# Mutations at the interface of a nanobody with bacterial ureidoglycolate hydrolase

The surface of bacterial ureidoglycolate hydrolase covered by the binder consisted mostly of loops, with a few strand residues, and mixed aromatic and aliphatic side chains with acidic ones. The binder was a nanobody (VHH) of 112 residues.

Target sequence: MADSKYGKYIISNPMVADPDSSQGEGIKGVTFPNEIFMNASLVKGCPMLVDIGWHFTIPDPDPVELTHFHDFDTVLCFVGSDPKNPSNLGAELEMQLGDEKHMLTRTCAIFIPKGLDHCPLIHRSVDRPYLQIGFAIYDKDQTQ

Starting nanobody: EVQLVESGGGLVQAGGSLRLSCVASGITVSRRRMAWYRQPPGNERDWVATIYFRAIAYADSVKGRFTVSRDNAKNTLYLQMNSLEPEDTATYYCWDIFNFIWGQGTLVTVSS

Computed backbone of the complex, before any changes:
């Protein structure tokens, strides 16, 4: 711990309490708030935000995320966990992008430009756990 | 421009209560993953609680004593702190997790 030159770049602990200990107060069926979270506040020099969470079952409540937008770009990844068929998400998700509804059933990534309304994300089924990964890419002007 | 302004800190005896406020501009708190953090003197910042839409999570050290809420009409996040202990002494910050800037925070001192 103490003498590592580069250990400060590694985050391996959840930002939040043990998922089991927070189940009664948070969202059942997912890791909440995060399995892994990283940004510049936690790792000095990190130029972006990374947000990783498991989805084990349909969340309770669902949807967790209501329609909203950001003033920065994001990329959301939905990654299946079947080692024999990694392209299969193992879930059916309905994602709203603007006024369009998109059904997600495969491992995929979505670019969400700033200003675009997105969500709710509705879980129609979750047959295998899947990993949700979010990236946020900030405009430098957003720090002023 | 995003601004988060914390207030409501002060000196309180152990067992007492305080309510902290965070007034936001440049973002809408009801649409953001908002958190409270605290930085005890001489230590790193510790996560306290997160609120996102209808979901709330608390650090084990504050469960049952602290409550997060928000007033969407005032674009304000609150932290109600009850049964305060000397170990709760810290500068408290509210934070939009997508924002890279911390404010000055509000100092809470709990005397024994």
């Amino acid at each position: 711990m103490a003498d590592s030159k580069y250990g400060k770049y590694i985050i391996s602990n959840p930002m939040v309490a043990d998922p089991d200990s927070s189940q009664g107060e948070g969202i059942k069926g997912v890791t909440f708030p995060n399995e892994i979270f990283m940004n510049a506040s936690l790792v000095k020099g990190c130029p972006m935000l990374v947000d990783i969470g498991w989805h084990f079952t349909i969340p309770d409540p669902d949807p967790v995320e209501l329609t909203h937008f950001h003033d920065f770009d994001t990329v959301l990844c939905f990654v299946g966990s079947d080692p024999k068929n990694p392209s299969n998400l193992g879930a059916e998700l309905e994602m709203q992008l603007g006024d369009e509804k998109h059904m997600l059933t495969r491992t995929c990534a979505i670019f969400i430009p700033k200003g675009l309304d997105h969500c709710p994300l509705i879980h129609r089924s979750v047959d295998r756990p899947y990993l949700q990964i979010g990236f946020a890419i900030y405009d430098k002007d957003q720090t002023q | 421009e995003v601004q988060l302004v914390e207030s409501g800190g002060g000196l309180v005896q152990a067992g007492g209560s305080l309510r902290l406020s965070c007034v936001a501009s440049g973002i809408t708190v009801s649409r953001r993953r908002m958190a409270w953090y605290r930085q005890p003197p001489g230590n790193e910042r510790d996560w306290v609680a997160t609120i996102y839409f209808r979901a709330i999570a608390y650090a084990d050290s504050v469960k049952g004593r602290f409550t997060v809420s928000r007033d969407n009409a005032k674009n304000t996040l609150y932290l109600q702190m009850n049964s305060l202990e000397p170990e709760d002494t810290a500068t408290y910050y509210c934070w939009d997790i997508f924002n890279f800037i911390w404010g000055q925070g509000t100092l809470v001192t709990v005397s024994s």

All structures were computed, and each effect reflects a model's rating of the predicted interface rather than a measurement. Each mutant was compared with its parent, the best design at that point. Numbering is sequential along each chain and follows no antibody scheme.

In the starting model, CDR2 lay against target Phe32, Pro33 and the loop from Pro63 to His68. CDR1 reached target Asp51 and His68, while CDR3 covered target Phe37, Leu49, Phe72 and Tyr138.

## 1. Y52I/A57S

The CDR2 mutations Y52I/A57S reduced predicted binding. In the parent, Tyr52 lay against target Phe32 and Glu65, and Ala57 against target Phe32 and Pro33. The mutant could not be placed reliably on the target. Either losing the aromatic ring or adding a hydroxyl beside nonpolar residues may have been responsible.

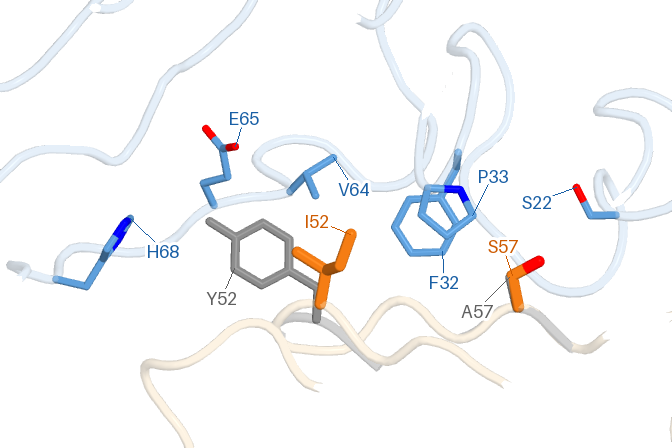
Y52I/A57S is overlaid on the parent's pose near target Phe32, Pro33 and Glu65, with old side chains gray, new ones orange and target residues blue. The close-ups each come from a single predicted structure, whose polar contacts are dashed; the description keeps to bonds found in a majority of the models.

## 2. F53Y/I56L

Predicted affinity was lower with F53Y/I56L. Binder Phe53 had rested on target Glu65, Leu66 and His68, whereas binder Ile56 only grazed the surface. The more extensive contact made position 53 the likelier cause, but the mutations came together and the mutant's binding geometry was uncertain.

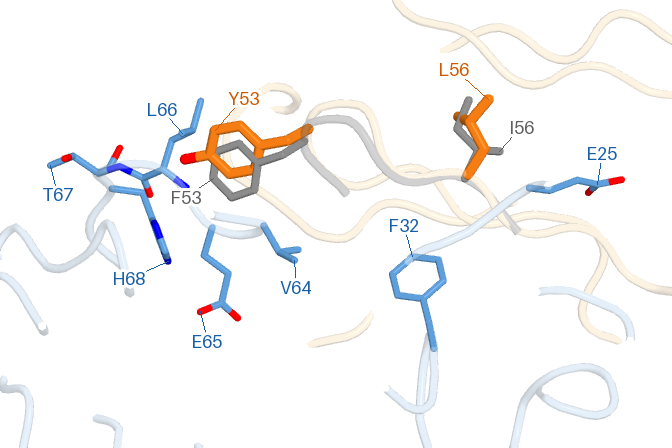
F53Y/I56L is overlaid on the parent's pose near target Phe32, Glu65, Leu66 and His68.

## 3. F53W

F53W alone weakened predicted binding. No dependable model of the complex emerged, so the new contacts were unknown. The larger indole may have fitted poorly where the phenyl ring had met target Glu65, Leu66 and His68.

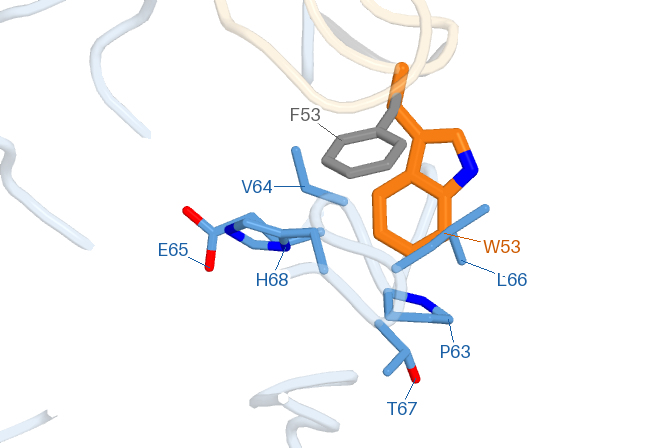
F53W is overlaid on the parent's pose beside target Pro63 to His68.

## 4. A55I/F98Q

With A55I/F98Q, predicted affinity fell. Binder Ala55 had touched target Ile27 and Phe32. Phe98 in CDR3 had sat among target Leu49, His70, Phe72, Ala136 and Tyr138, a largely hydrophobic site that a polar glutamine would probably suit poorly. Crowding at position 55 was also possible, and the mutant gave no trustworthy pose to inspect.

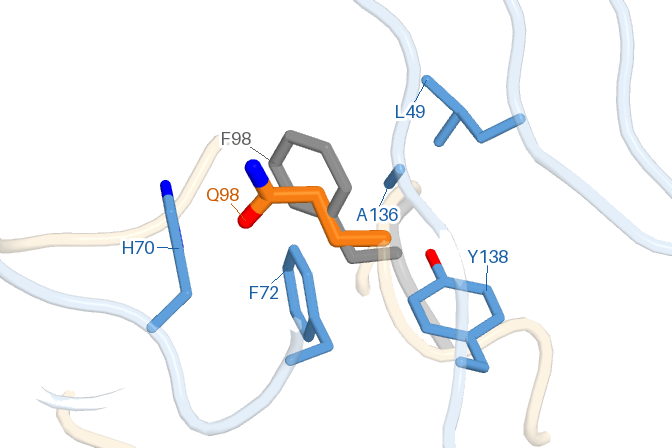
F98Q is overlaid on the parent's pose among target Leu49, Phe72 and Tyr138.

## 5. R31S

R31S in CDR1 improved predicted binding and was carried forward. Serine kept the arginine's contact with target His68. Binder Phe53 gained contact with target Val64 and binder Arg54 with target Pro61, although binder Phe98 lost target His70. The shorter side chain may have let CDR2 settle closer to its target loop.

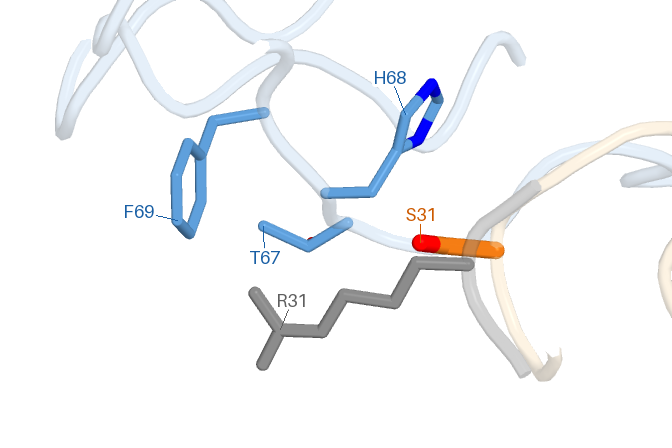
R31S is shown beside target Thr67, His68 and Phe69.

## 6. Y52K/Y58R

Predicted binding was weaker for Y52K/Y58R. Binder Lys52 still touched target Phe32 and formed a salt bridge with target Glu65. Binder Arg58 replaced a marginally engaged tyrosine and paired with target Glu25. However, binder Ser31 lost target His68 and binder Phe53 lost target Val64. Salt bridges carry a desolvation cost, and these apparently did not offset the lost packing.

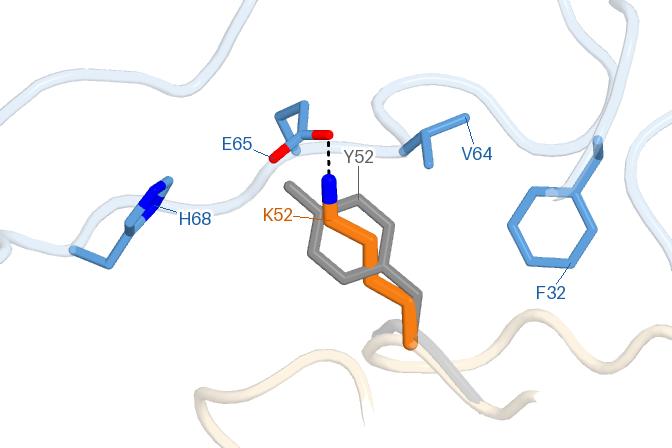
Y52K is shown with target Phe32, Val64, Glu65 and His68.

## 7. F53A/Y58S

F53A/Y58S lowered predicted affinity. Where binder Phe53 had spanned target Val64, Glu65, Leu66 and His68, alanine only brushed Val64. Binder Ser58 made no lasting contact, and binder Ser31 lost target His68. Stripping away the ring at position 53 probably outweighed the contacts gained by binder Phe98 and Trp102, though that mutation was not isolated.

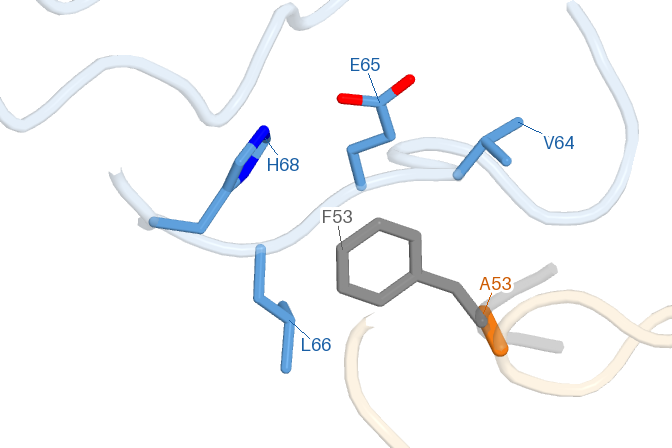
F53A is shown with target Val64, Glu65, Leu66 and His68.

## 8. R33K

Predicted affinity rose with R33K in CDR1, and this mutant became the parent. Like arginine, lysine formed a salt bridge with target Asp51 and a hydrogen bond to the backbone of target Pro33. New hydrogen bonds joined binder Lys63 to target Ser21 and the backbone of binder Asn99 to target Asn39. The slimmer cation may have allowed a better fit elsewhere while preserving the charge pair.

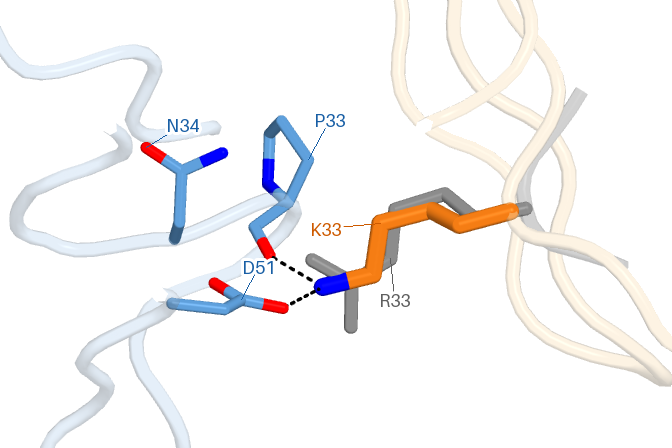
R33K is shown with target Pro33, Asn34 and Asp51.

## 9. R32N/F100Y

R32N/F100Y left predicted binding essentially unchanged, and the parent was retained. In CDR1, Asn32 gave up the arginine's salt bridge with target Asp71. In CDR3, Tyr100 kept the phenylalanine's contacts with target Ala40, Tyr138 and Thr143, adding target Asn39 and a backbone hydrogen bond to target Ser41. Binder Phe98 lost its packing against target Ala136 and Tyr138, so gains and losses may have cancelled.

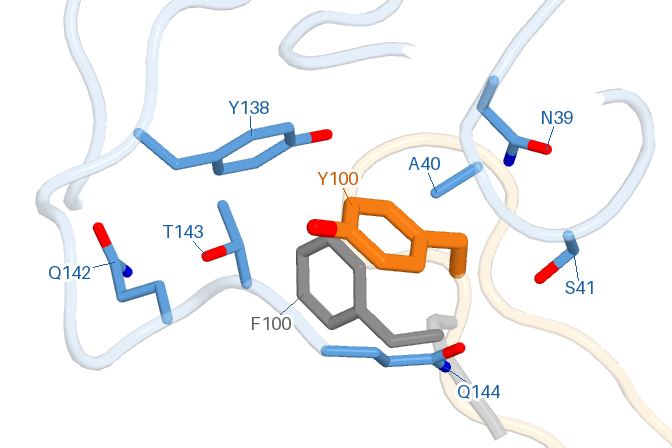
F100Y is shown near target Asn39, Ser41 and Tyr138, with the parent overlaid on the new pose.

## 10. R32S/F100M

Predicted binding was stronger with R32S/F100M, and both mutations were kept. Binder Ser32 had no persistent contact in place of the salt bridge, while the flexible Met100 lay against target Asn39 and Tyr138. Backbone-to-backbone hydrogen bonds appeared between binder Arg54 and target Val64, and between binder Ile56 and target Ile27. The benefit may have come from this closer seating of CDR2, but neither mutation could be credited alone.

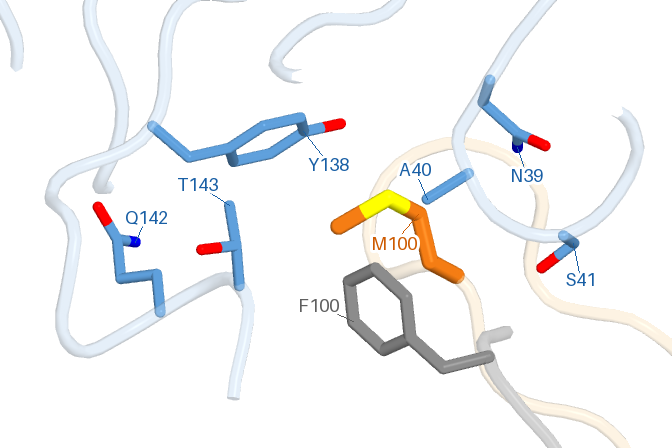
F100M is shown near target Asn39, Tyr138 and Thr143, with the parent overlaid on the new pose.

## 11. A57V

Predicted affinity fell sharply with A57V. Alanine had touched target Phe32, and valine also reached target Ala17 and Pro33. Yet the backbone bonds from CDR2 to target Val64 and Ile27 disappeared, with binder Ile56 bonding to target Glu25 instead. The branched side chain probably pushed CDR2 out of register.

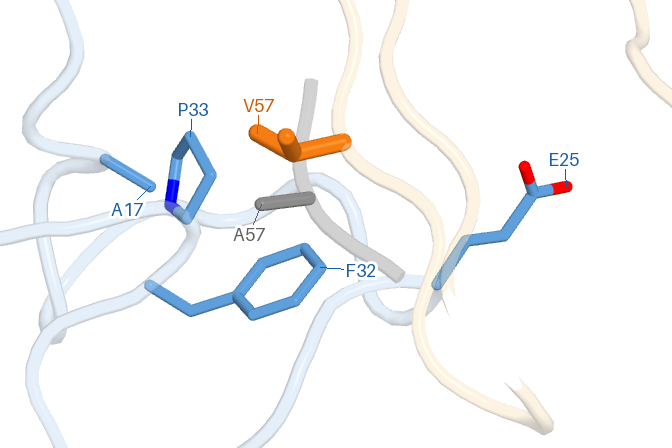
A57V is shown with target Ala17, Glu25, Phe32 and Pro33.

## 12. T50H/A55V

T50H/A55V greatly reduced predicted binding. Binder His50 kept the threonine's contact with target Pro33 but lost target Phe32. Binder Val55 gained target Gly26 and Pro61 while losing target Val64. Binder Tyr37, Trp47 and Tyr52 also shed contacts, suggesting that added bulk at one or both sites disturbed the surrounding fit.

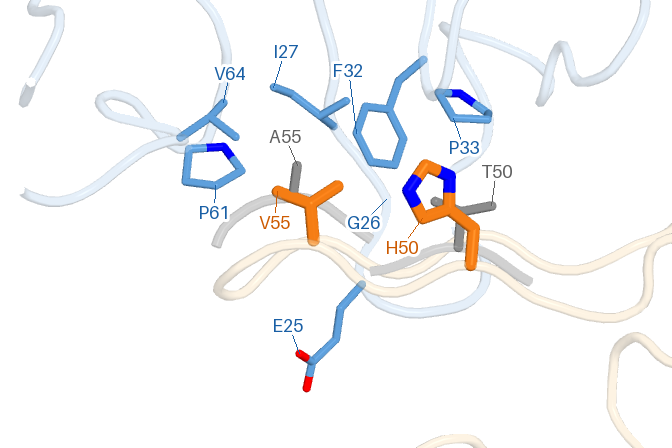
T50H/A55V is shown with target Ile27, Phe32, Pro33 and Val64.

## 13. F53M

With F53M, predicted affinity stayed about the same, and the mutation was not kept. Methionine held target Glu65 and His68 but released Val64 and Leu66, the latter being picked up by binder Arg54. A flexible hydrophobic chain thus seemed able to stand in for the aromatic ring.

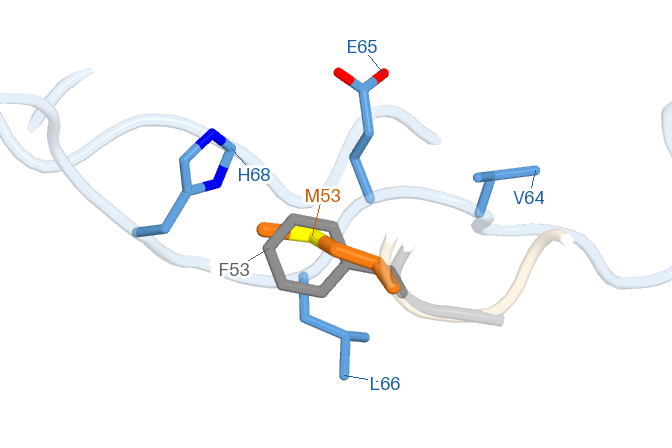
F53M is shown with target Val64, Glu65, Leu66 and His68.

## 14. I56R

I56R gave weaker predicted binding. The isoleucine's backbone had bonded to that of target Ile27, whereas arginine leaned on target Glu25 without forming a salt bridge. Binder Arg54 lost its backbone bond to target Val64, and binder Trp95 lost target Ser41 and Leu42. Approaching an acidic residue apparently did not repay the disrupted backbone pairing.

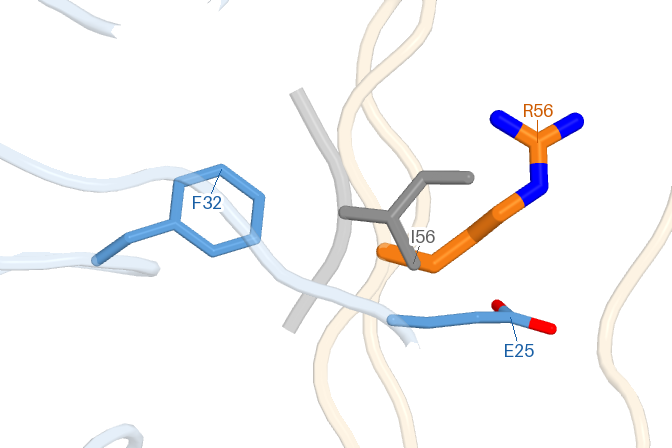
I56R is shown with target Glu25 and Phe32.

## 15. F53Y

Predicted affinity was much lower with F53Y on its own. Tyrosine only skimmed target Val64 and Leu66 and lost the phenylalanine's contacts with target Glu65 and His68. Next to it, binder Arg54 lost its hydrogen bonds to target Pro63 and Val64. The added hydroxyl may have found neither room nor a bonding partner against this loop.

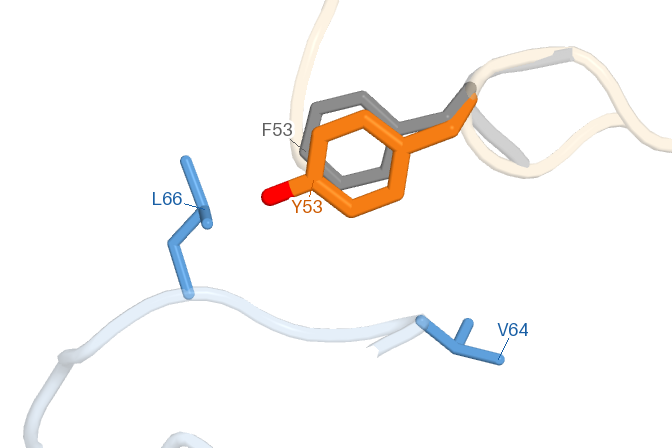
F53Y is shown near target Val64 and Leu66, with the parent overlaid on the new pose.

## 16. Y52R/A55G

Y52R/A55G made predicted binding far weaker. Binder Tyr52 had combined packing against target Phe32 with a hydrogen bond to target Glu65, and binder Ala55 had nestled among target Ile27, Phe32 and Val64. The mutant's placement was too uncertain to interpret. Loss of the ring, loss of the methyl group and glycine's flexibility were all plausible causes.

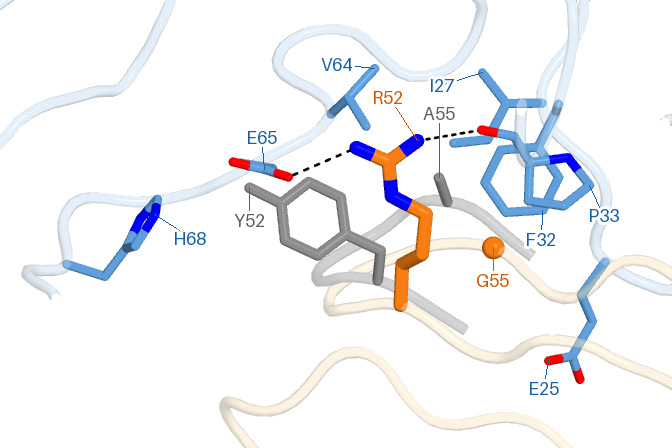
Y52R/A55G is shown with target Ile27, Phe32, Val64 and Glu65.

## 17. F53Y/A55L

A large fall in predicted affinity followed F53Y/A55L. Binder Tyr53 retained only target Glu65 and Leu66, while binder Leu55 added target Pro61 to the alanine's contacts. The backbone bonds to target Val64 and Ile27 were lost. Because F53Y alone had already been very damaging, the leucine's share remained unclear.

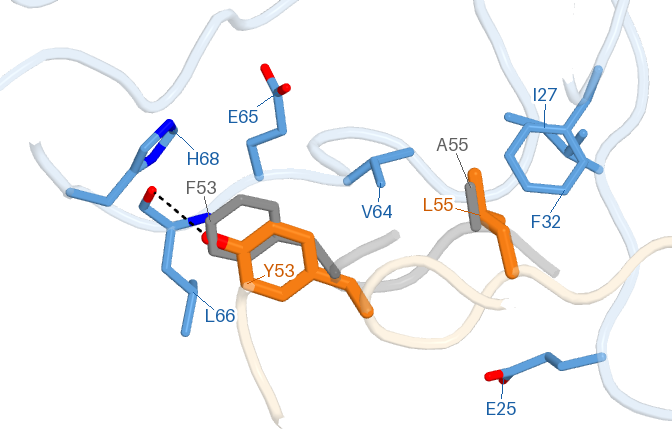
F53Y/A55L is shown with target Ile27, Phe32, Val64, Glu65 and Leu66.

## 18. V29I/I97A

Predicted affinity was higher with V29I/I97A, and both mutations were kept. Position 29 in CDR1 had no stable target contact before or after. In CDR3, Ala97 still touched target Phe37 and regained a backbone hydrogen bond to target Asn39 seen in the starting design. Binder Trp95 gained contact with target Met15 and a hydrogen bond to target Ser41, and binder Tyr52 reached target Val64. The smaller side chain may have let CDR3 approach more closely, although an indirect effect of V29I was not excluded.

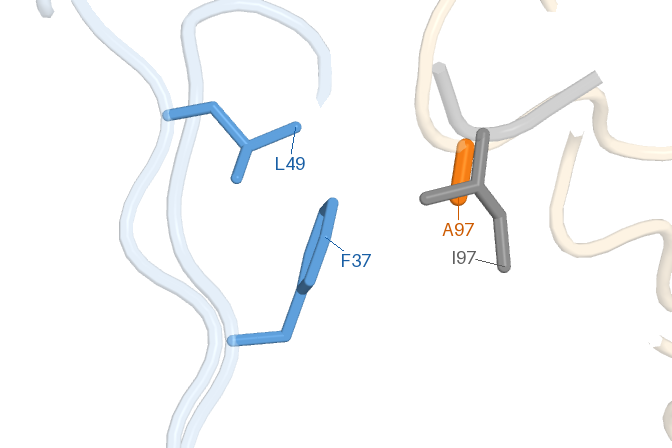
I97A is shown with target Phe37 and Leu49.

## Final design and target preferences

The best design was mutant 18, which carried V29I/R31S/R32S/R33K/I97A/F100M. Its predicted binding was far stronger than that of the starting nanobody, and its interface was modelled with confidence.

Final nanobody: EVQLVESGGGLVQAGGSLRLSCVASGITISSSKMAWYRQPPGNERDWVATIYFRAIAYADSVKGRFTVSRDNAKNTLYLQMNSLEPEDTATYYCWDAFNMIWGQGTLVTVSS

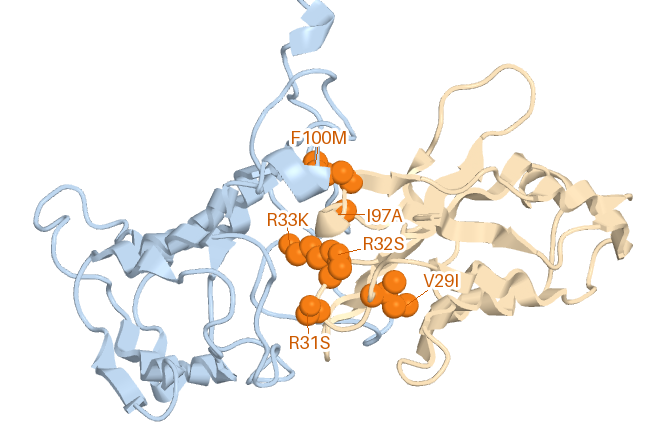
The final complex is shown with the target pale blue, the binder pale orange and side chains that differ from the start as orange spheres.

The predictions favored the original CDR2, seated closely enough for the backbones of binder Arg54 and Ile56 to bond with target Val64 and Ile27. Binder position 53 preferred a hydrophobic side chain of moderate size, phenylalanine or methionine, and position 57 preferred alanine. Binder Thr50, Tyr52 and Ala55 were also best retained around target Phe32, although they were changed only in double mutants.

Outside CDR2, the favored binder had serine at 31 and lysine at 33, the latter paired with target Asp51. Its Trp95 and Phe98 covered the hydrophobic surface around target Phe37. Smaller residues at binder positions 32, 97 and 100 accompanied gains, again only in pairs.

The predictions disfavored tyrosine or tryptophan at binder position 53, valine at 57, and mutants that added bulk at 50 or 55 or new positive charge to CDR2. Extra side-chain contacts were a poor trade when they cost that loop its backbone hydrogen bonds.